User: What surface does this nanobody cover on its target, a bacterial plasmid stabilization protein?

Target: MSPRQIDVHPEAVAEARAAAQWYRERSALATDAFLAELDRAVERITENPEMYPRYVRGTRRYLLQRFPFYLVYREVSGKLEVVAIAHGRRKPGYWKRRIA

Starting nanobody: QVQLVESGGGLVQAGGSLRLSCAASERIDSSKETGWFRQAPGKEREFVAAIIRRIGLTDYADSVKGRFTISRDNNKNTISLQMNSLKPEDTAVYYCAAGHRPNSDYRASTYDHWGQGTQVTVSS

The two are predicted to dock like this:
């Protein structure tokens, strides 16, 4: 599997969409910056998937720099998967059923 | 300079399914939105579905949510639209489009590249 391939859990896609909508209601500039940081996060994870801190249940997490969100991801059999795009105020581990 | 070519349109009975495909002449930059619009006779071209960003962030018009699924195959430079539970109201010419980011409102005027369109006709 190419390290440039990444899958995103449908509920994580929904989380990113909801966050982007929340920012769009407040600032187009913030929306653009948020989506650009998600792009950069995916790029950095793909380039060096083992670089970021381990988390629970075999996952790792990548914290965004300018926004209160983090990506929960894992690598299974050479495939990368984003399990959650989580707001920092969400209960830790709320996404655990997505990897059952 | 990217060229987009749609295929997979046709005639189908209500409740049926079709899969549209859009072939791009070159790899579409991940900084661009790609998606599908449709236009029925006498109406404005309307947003159907988009896939954006490296993680494949997807969005759908409310009228198709739950019935249509957009997907992307970067190895084949293709974007697909799986259309299930089709209704006569889905009858339109469907266009594949690519545009400059950031475009969070999905206005047709912000898309730079368009295919020629493929007709989808759903009989009642």
């Amino acid at each position: 599997m190419s390290p440039r391939q990444i899958d995103v859990h449908p509920e994580a896609v929904a989380e990113a969409r909801a966050a982007a909508q929340w920012y769009r209601e407040r600032s187009a500039l913030a929306t653009d910056a948020f989506l650009a940081e998600l792009d950069r996060a995916v790029e950095r994870i793909t380039e060096n998937p083992e670089m970021y801190p381990r988390y629970v249940r075999g996952t790792r997490r990548y914290l965004l720099q300018r926004f209160p969100f983090y990506l929960v991801y894992r690598e299974v059999s050479g495939k990368l998967e984003v399990v959650a795009i989580a707001h920092g105020r969400r209960k830790p581990g709320y996404w655990k059923r997505r990897i059952a | 300079q990217v060229q987009l070519v749609e295929s997979g349109g046709g005639l189908v009975q209500a409740g049926g399914s079709l899969r549209l495909s859009c072939a791009a002449s070159e790899r579409i930059d991940s900084s661009k939105e790609t998606g599908w619009f449709r236009q029925a006779p006498g109406k404005e071209r309307e947003f159907v579905a988009a896939i954006i960003r490296r993680i494949g962030l997807t969005d759908y018009a409310d009228s198709v949510k739950g019935r249509f699924t957009i997907s992307r195959d970067n190895n084949k430079n293709t974007i697909s639209l799986q259309m299930n539970s089709l209704k006569p109201e889905d009858t339109a010419v469907y266009y594949c489009a690519a545009g400059h980011r950031p475009n969070s409102d999905y206005r047709a005027s912000t898309y730079d590249h368009w295919g020629q369109g493929t007709q989808v006709t759903v009989s009642s």

Reply: It covers a mostly helical face. Numbered sequentially along each chain, the nanobody's CDR2 puts R53 against target L35 and D39, R54 against D39, V42 and E43, I55 against V42, and L57 against V13, A16 and R17. All structures and binding effects here are computed, not measured.

User: Taking the best design at each step as the parent, what does G56V/D59Q do?

Reply: G56 grazes target V13, and D59 grazes target R17. The variant ranks lower, with no reliable pose. Valine may crowd a turn that needs glycine, though either substitution could be responsible.

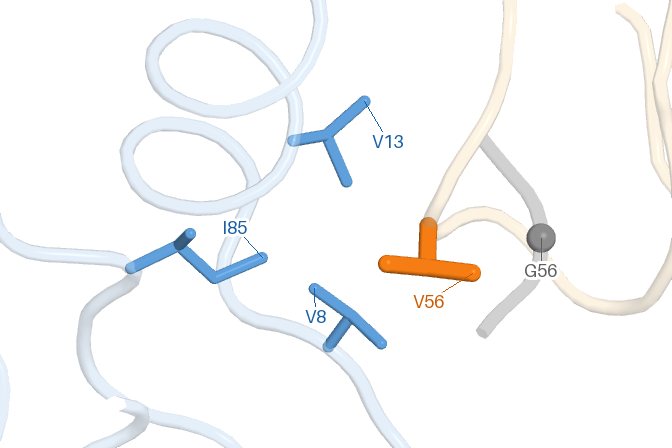
G56V on the parent's pose near target V8, V13 and I85, with old side chains gray, new ones orange and target residues blue. These views use one predicted model apiece and draw its polar contacts as dashes; the discussion ignores those that don't recur across predictions.

User: What about K32R/R53Q?

Reply: K32 has no stable contact, while R53 rests on target L35 and forms a salt bridge with D39. The variant is predicted to bind much more tightly and becomes the parent. The pose shifts: Q53 lets go, R32 pairs with target D39 and E43, R54 gains a salt bridge to D39, and I52 settles on L35. Arginine's broad, charged tip probably suits this acidic patch, but the two substitutions share the credit.

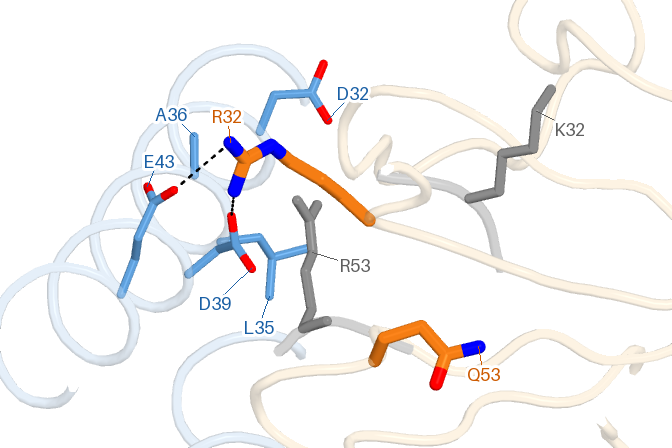
K32R and R53Q near target L35, D39 and E43.

User: And R54K/I55Y/G56Q?

Reply: R54 bridges target D39 and E43, I55 lies on L38 and D39, and G56 skims V13. This ranks far lower, and no convincing pose emerges. Weaker charge pairing or added bulk could explain it.

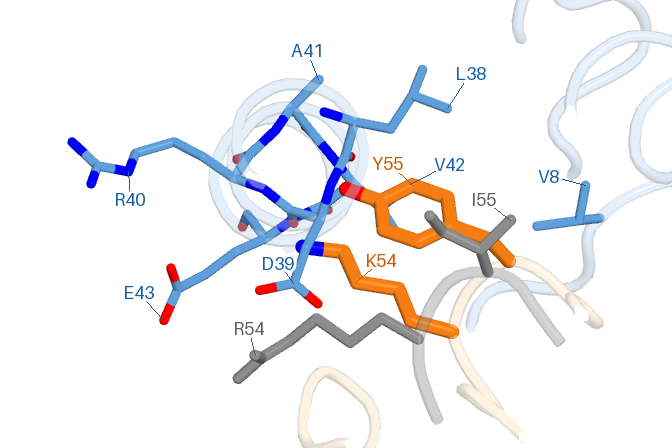
R54K and I55Y on the parent's pose near target L38, D39 and E43.

User: How does G56R/L57Q/N103S fare?

Reply: G56 is beside target V13, L57 leans on R17, and N103 brushes D32. The modelled interaction gets much weaker, leaving the placement uncertain. An arginine near target R17 may be repelled, and glutamine sacrifices a hydrophobic side chain.

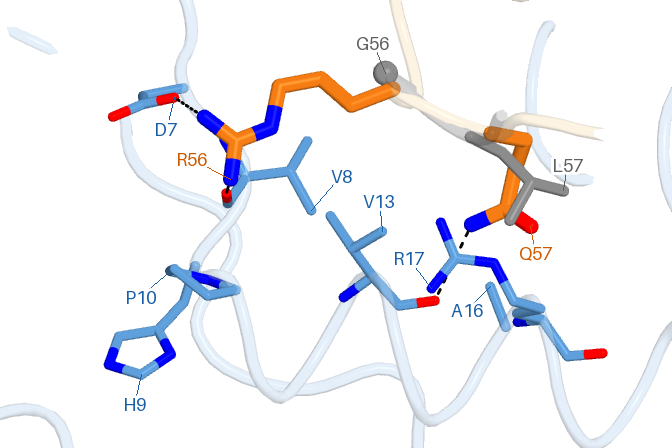
G56R and L57Q near target V13, A16 and R17.

User: What happens with I55L/G56F/S104T?

Reply: I55 contacts target L38 and D39, G56 grazes V13, and S104 touches T31 and hydrogen-bonds to D32. The combination is predicted to diminish binding sharply. Without a dependable pose, crowding by phenylalanine is only a guess.

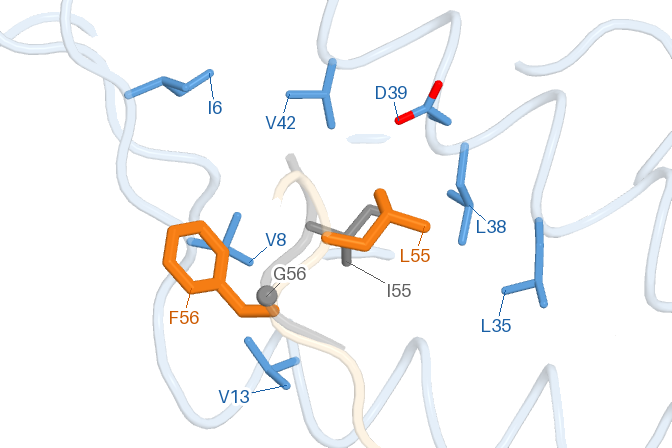
I55L and G56F near target V13, L38 and D39.

User: And I28T/N103T/D112E?

Reply: Of these, only N103 reaches the target, lightly, at D32. The variant ranks higher and is the new parent. T103 keeps that light touch, the other two stay clear, and binder R32 now sits near the like-charged target R40. The contacts don't explain the gain.

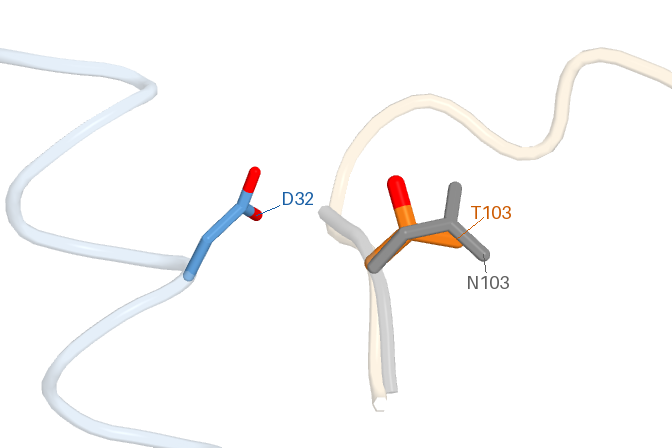
N103T beside target D32.

User: What comes of L57F/T58R/P102N?

Reply: L57 rests on target R17, T58 hydrogen-bonds to it, and P102 lies against L35 and A36. Predicted binding is much weaker, with no trustworthy pose. R58 would put a positive charge beside target R17, and losing proline may loosen CDR3.

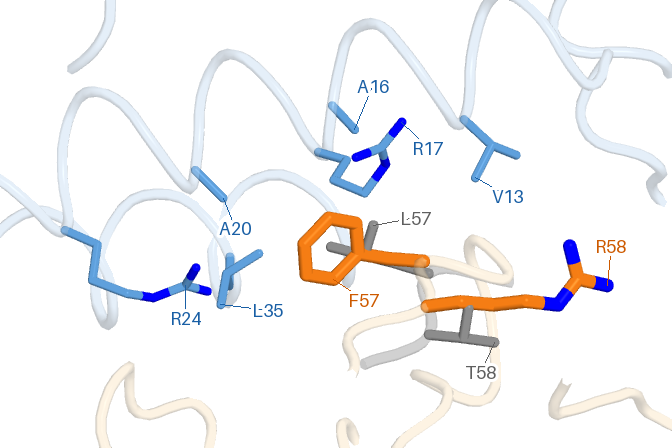
L57F and T58R near target A16, R17 and R24.

User: How about I52N/D59E/S104H?

Reply: I52 covers target L35, D59 just reaches R24, and S104 contacts T31 and D32. The variant ranks lower. H104 keeps the hydrogen bonds to target D32 and adds A28, but N52 leaves L35 and E59 has no lasting contact. Lost hydrophobic packing is a plausible cause.

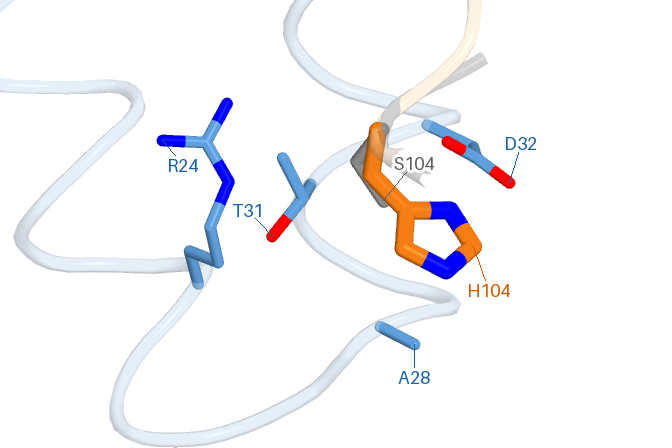
S104H near target A28, T31 and D32.

User: And R32K/L57Y/T58S?

Reply: R32 pairs with target D39 and E43, while L57 and T58 meet R17. The modelled interaction gets weaker. Y57 gains target A16, A20, L35 and a hydrogen bond to R24, and S58 still bonds to R17, but K32 bridges only D39. Losing E43 may outweigh the extra packing.

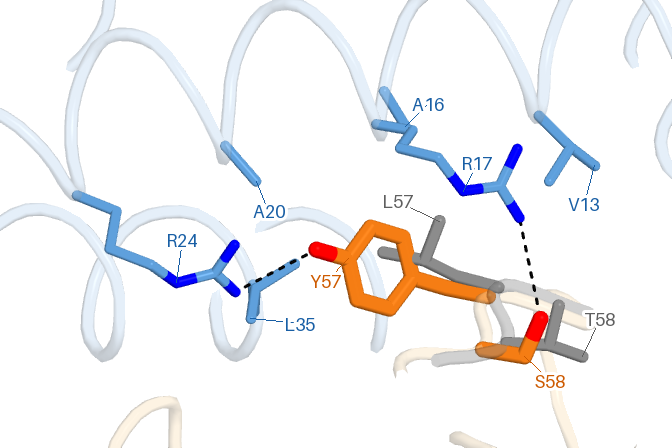
L57Y and T58S near target R17, A20 and R24.

User: What does I55V/G56A/L57I do?

Reply: I55 sits on target L38 and D39, G56 by V13, and L57 on R17. It is predicted to bind more weakly. Those contacts all survive and I57 adds target A16, so they offer no explanation; backbone strain from replacing glycine is one possibility.

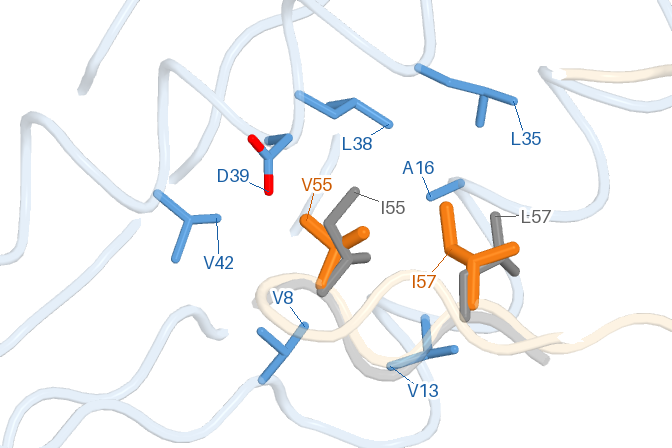
I55V and L57I near target A16, L38 and D39.

User: And R32L/L57D?

Reply: R32 holds target D39 and E43, and L57 lies along R17. The pair ranks far lower and yields no reliable pose. Leucine cannot form salt bridges, and aspartate probably suits target V13 and A16 poorly, despite R17 nearby.

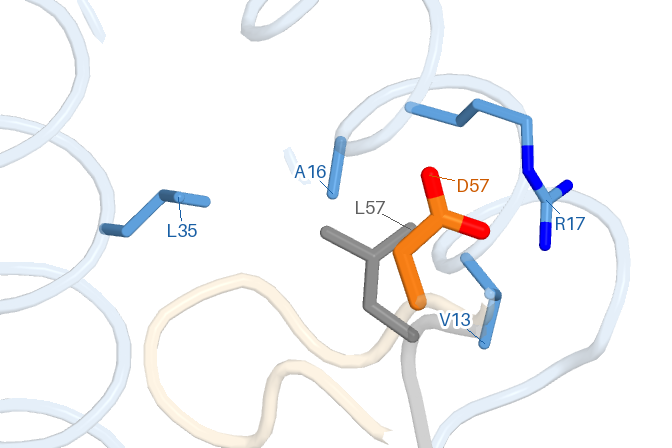
L57D on the parent's pose near target V13, A16 and R17.

User: What about T34V/H100E/A108P?

Reply: None of the three has a steady contact. Together they are predicted to boost binding, and this variant becomes the parent. The new residues also stay off the target, while binder D29 comes near the like-charged target E43. Better support for the loops is conceivable, but the contacts give no reason.

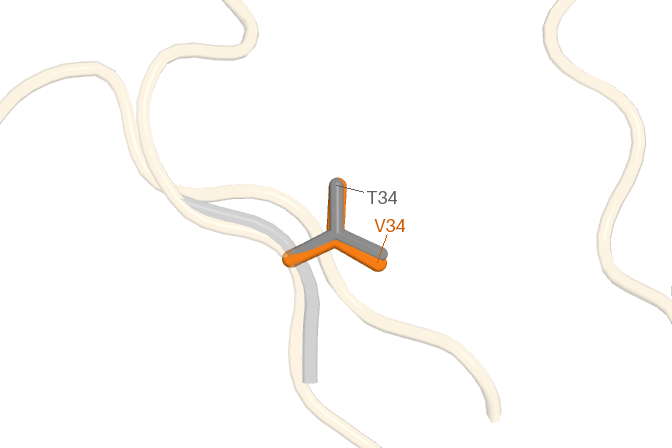
T34V, with no target residue close enough to draw.

User: How does L57V/D59M/S104Y compare?

Reply: L57 touches target R17, D59 now forms a salt bridge with R24, and S104 bonds to D32. The modelled interaction gets far weaker. V57 adds target A16, but M59 scarcely reaches R24, and Y104 trades the D32 hydrogen bonds for one to D39. Binder R32 and I55 stop packing on D39, perhaps displaced by the tyrosine.

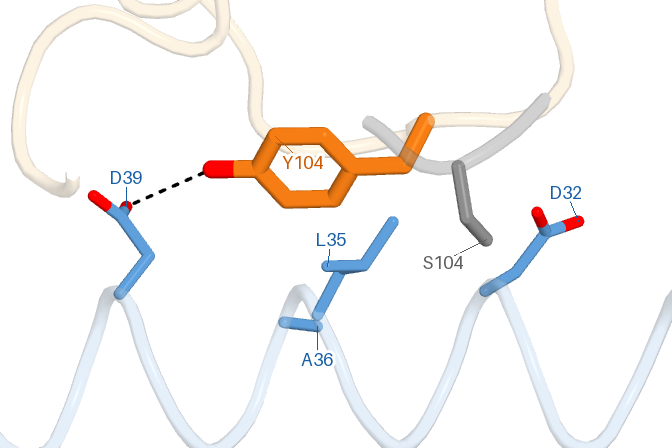
S104Y near target D32, L35 and D39, with the old binder laid onto the new pose.

User: And D29G/D59N/P102S?

Reply: D29 is near target E43, D59 pairs with R24, and P102 spans L35, A36 and D39. This ranks lower. G29 and N59 have no stable contacts, S102 keeps only target L35, and R32 loses its bridge to E43. These losses probably outweigh any relief of repulsion.

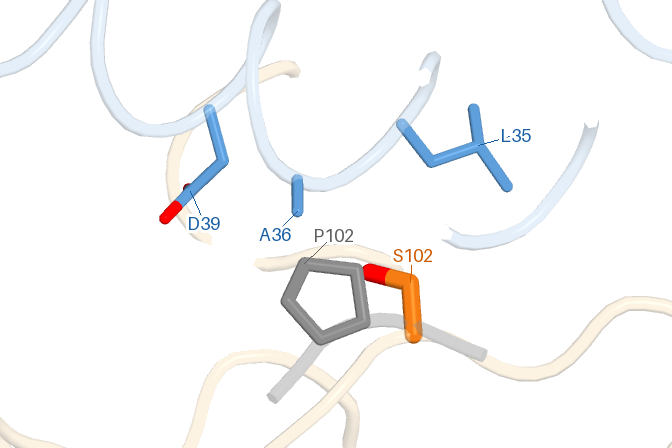
P102S near target L35, A36 and D39.

User: What happens with I52W/R54W?

Reply: I52 rests on target L35, and R54 touches V42 while bridging D39 and E43. The variant is predicted to bind much more weakly. In a shifted pose, W52 meets target L35 and D39, and W54 meets V8, L38 and V42. R54's salt bridges vanish, as does R32's to E43, and aromatic packing apparently cannot replace them.

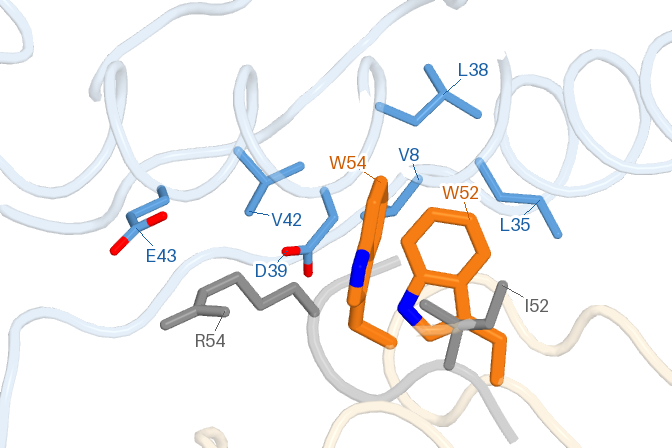
I52W and R54W near target L35, D39 and V42.

User: And D29L/R54K/D105N?

Reply: D29 neighbors target E43, R54 engages both D39 and E43, and D105 has no steady partner. The result ranks far lower. L29 and N105 stay clear, K54 keeps target V42 and E43 but loses D39, and I55 also leaves D39. Lysine seems unable to span both acids.

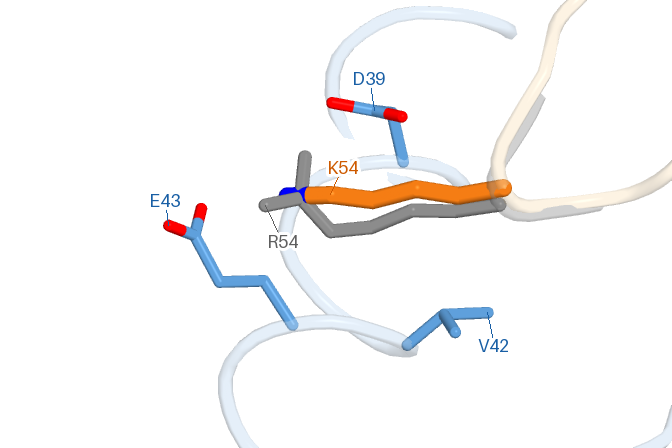
R54K near target D39, V42 and E43.

User: What does R32K/G99L/S104L do?

Reply: R32 bridges target D39 and E43, G99 is off the interface, and S104 contacts T31 and D32. Modelled binding drops steeply. K32 again misses target E43, L104 moves to L35 without hydrogen bonds, and T58 loses its bond to R17. L99 makes no contact. The lost polar interactions are the likely cost.

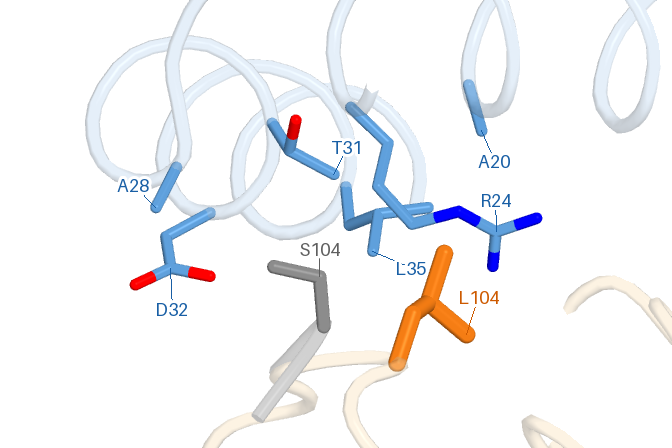
S104L near target T31, D32 and L35.

User: How about S31I/G99A?

Reply: Neither binder residue has a stable contact. The variant ranks about level, so the parent stays. Both replacements remain off the target, and binder D29 moves away from target E43 with no evident benefit.

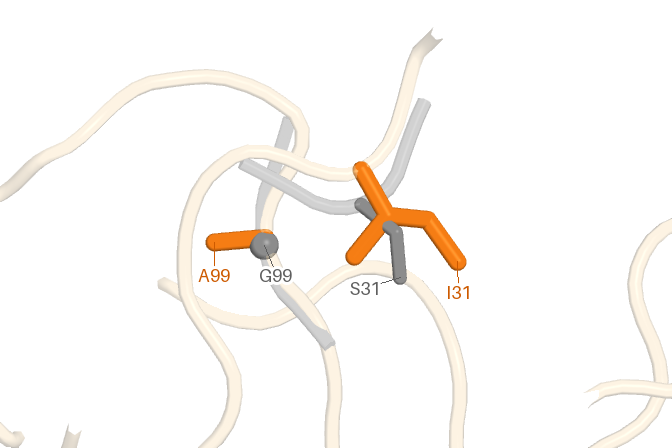
S31I and G99A, with no target residue close enough to draw.

User: And D29E/R32N/I55V?

Reply: D29 lies near target E43, R32 pairs with D39 and E43, and I55 covers L38 and D39. The change is predicted to diminish binding greatly. E29 has no lasting contact and V55 keeps both of its partners, while N32 offers only a hydrogen bond to target D39. The missing salt bridges probably matter most.

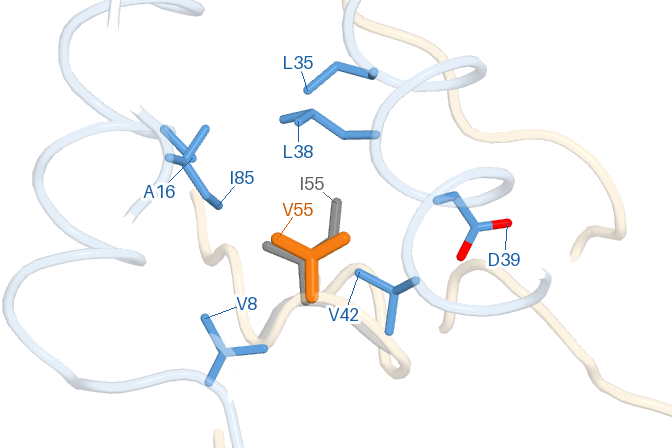
I55V near target L38, D39 and V42.

User: Which design is best overall, and what does this target want?

Reply: The best carries K32R/R53Q, I28T/N103T/D112E and T34V/H100E/A108P. It ranks far higher than the start, with a confidently predicted interface.

Final nanobody: QVQLVESGGGLVQAGGSLRLSCAASERTDSSREVGWFRQAPGKEREFVAAIIQRIGLTDYADSVKGRFTISRDNNKNTISLQMNSLKPEDTAVYYCAAGERPTSDYRPSTYEHWGQGTQVTVSS

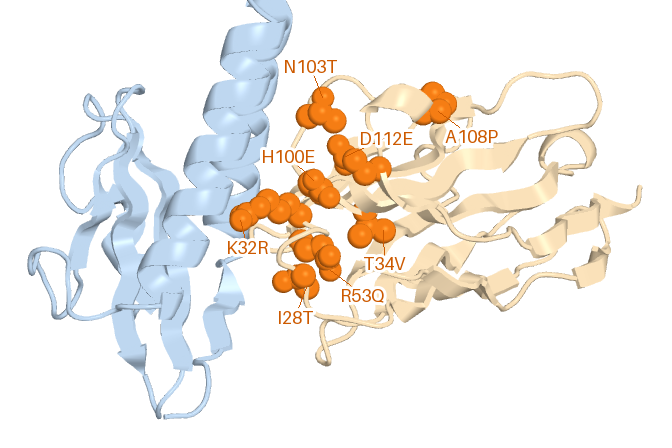
The final complex, target pale blue and binder pale orange, with side chains that differ from the start as orange spheres.

The predictions favor arginines at binder positions 32 and 54, each bridging target D39 and E43. Beside them, they favor moderate hydrophobic side chains: I52 on target L35, I55 on L38, L57 along R17, and P102 on L35 and A36. Small polar residues complete the interface, with T58 hydrogen-bonding to target R17, D59 pairing with R24, and S104 bonding to D32.

They disfavor lysine or neutral residues in place of either arginine, any tested replacement of G56, and larger side chains at 104. Extra packing does not appear to compensate for lost salt bridges. Because every variant combines substitutions, each of these preferences remains an inference.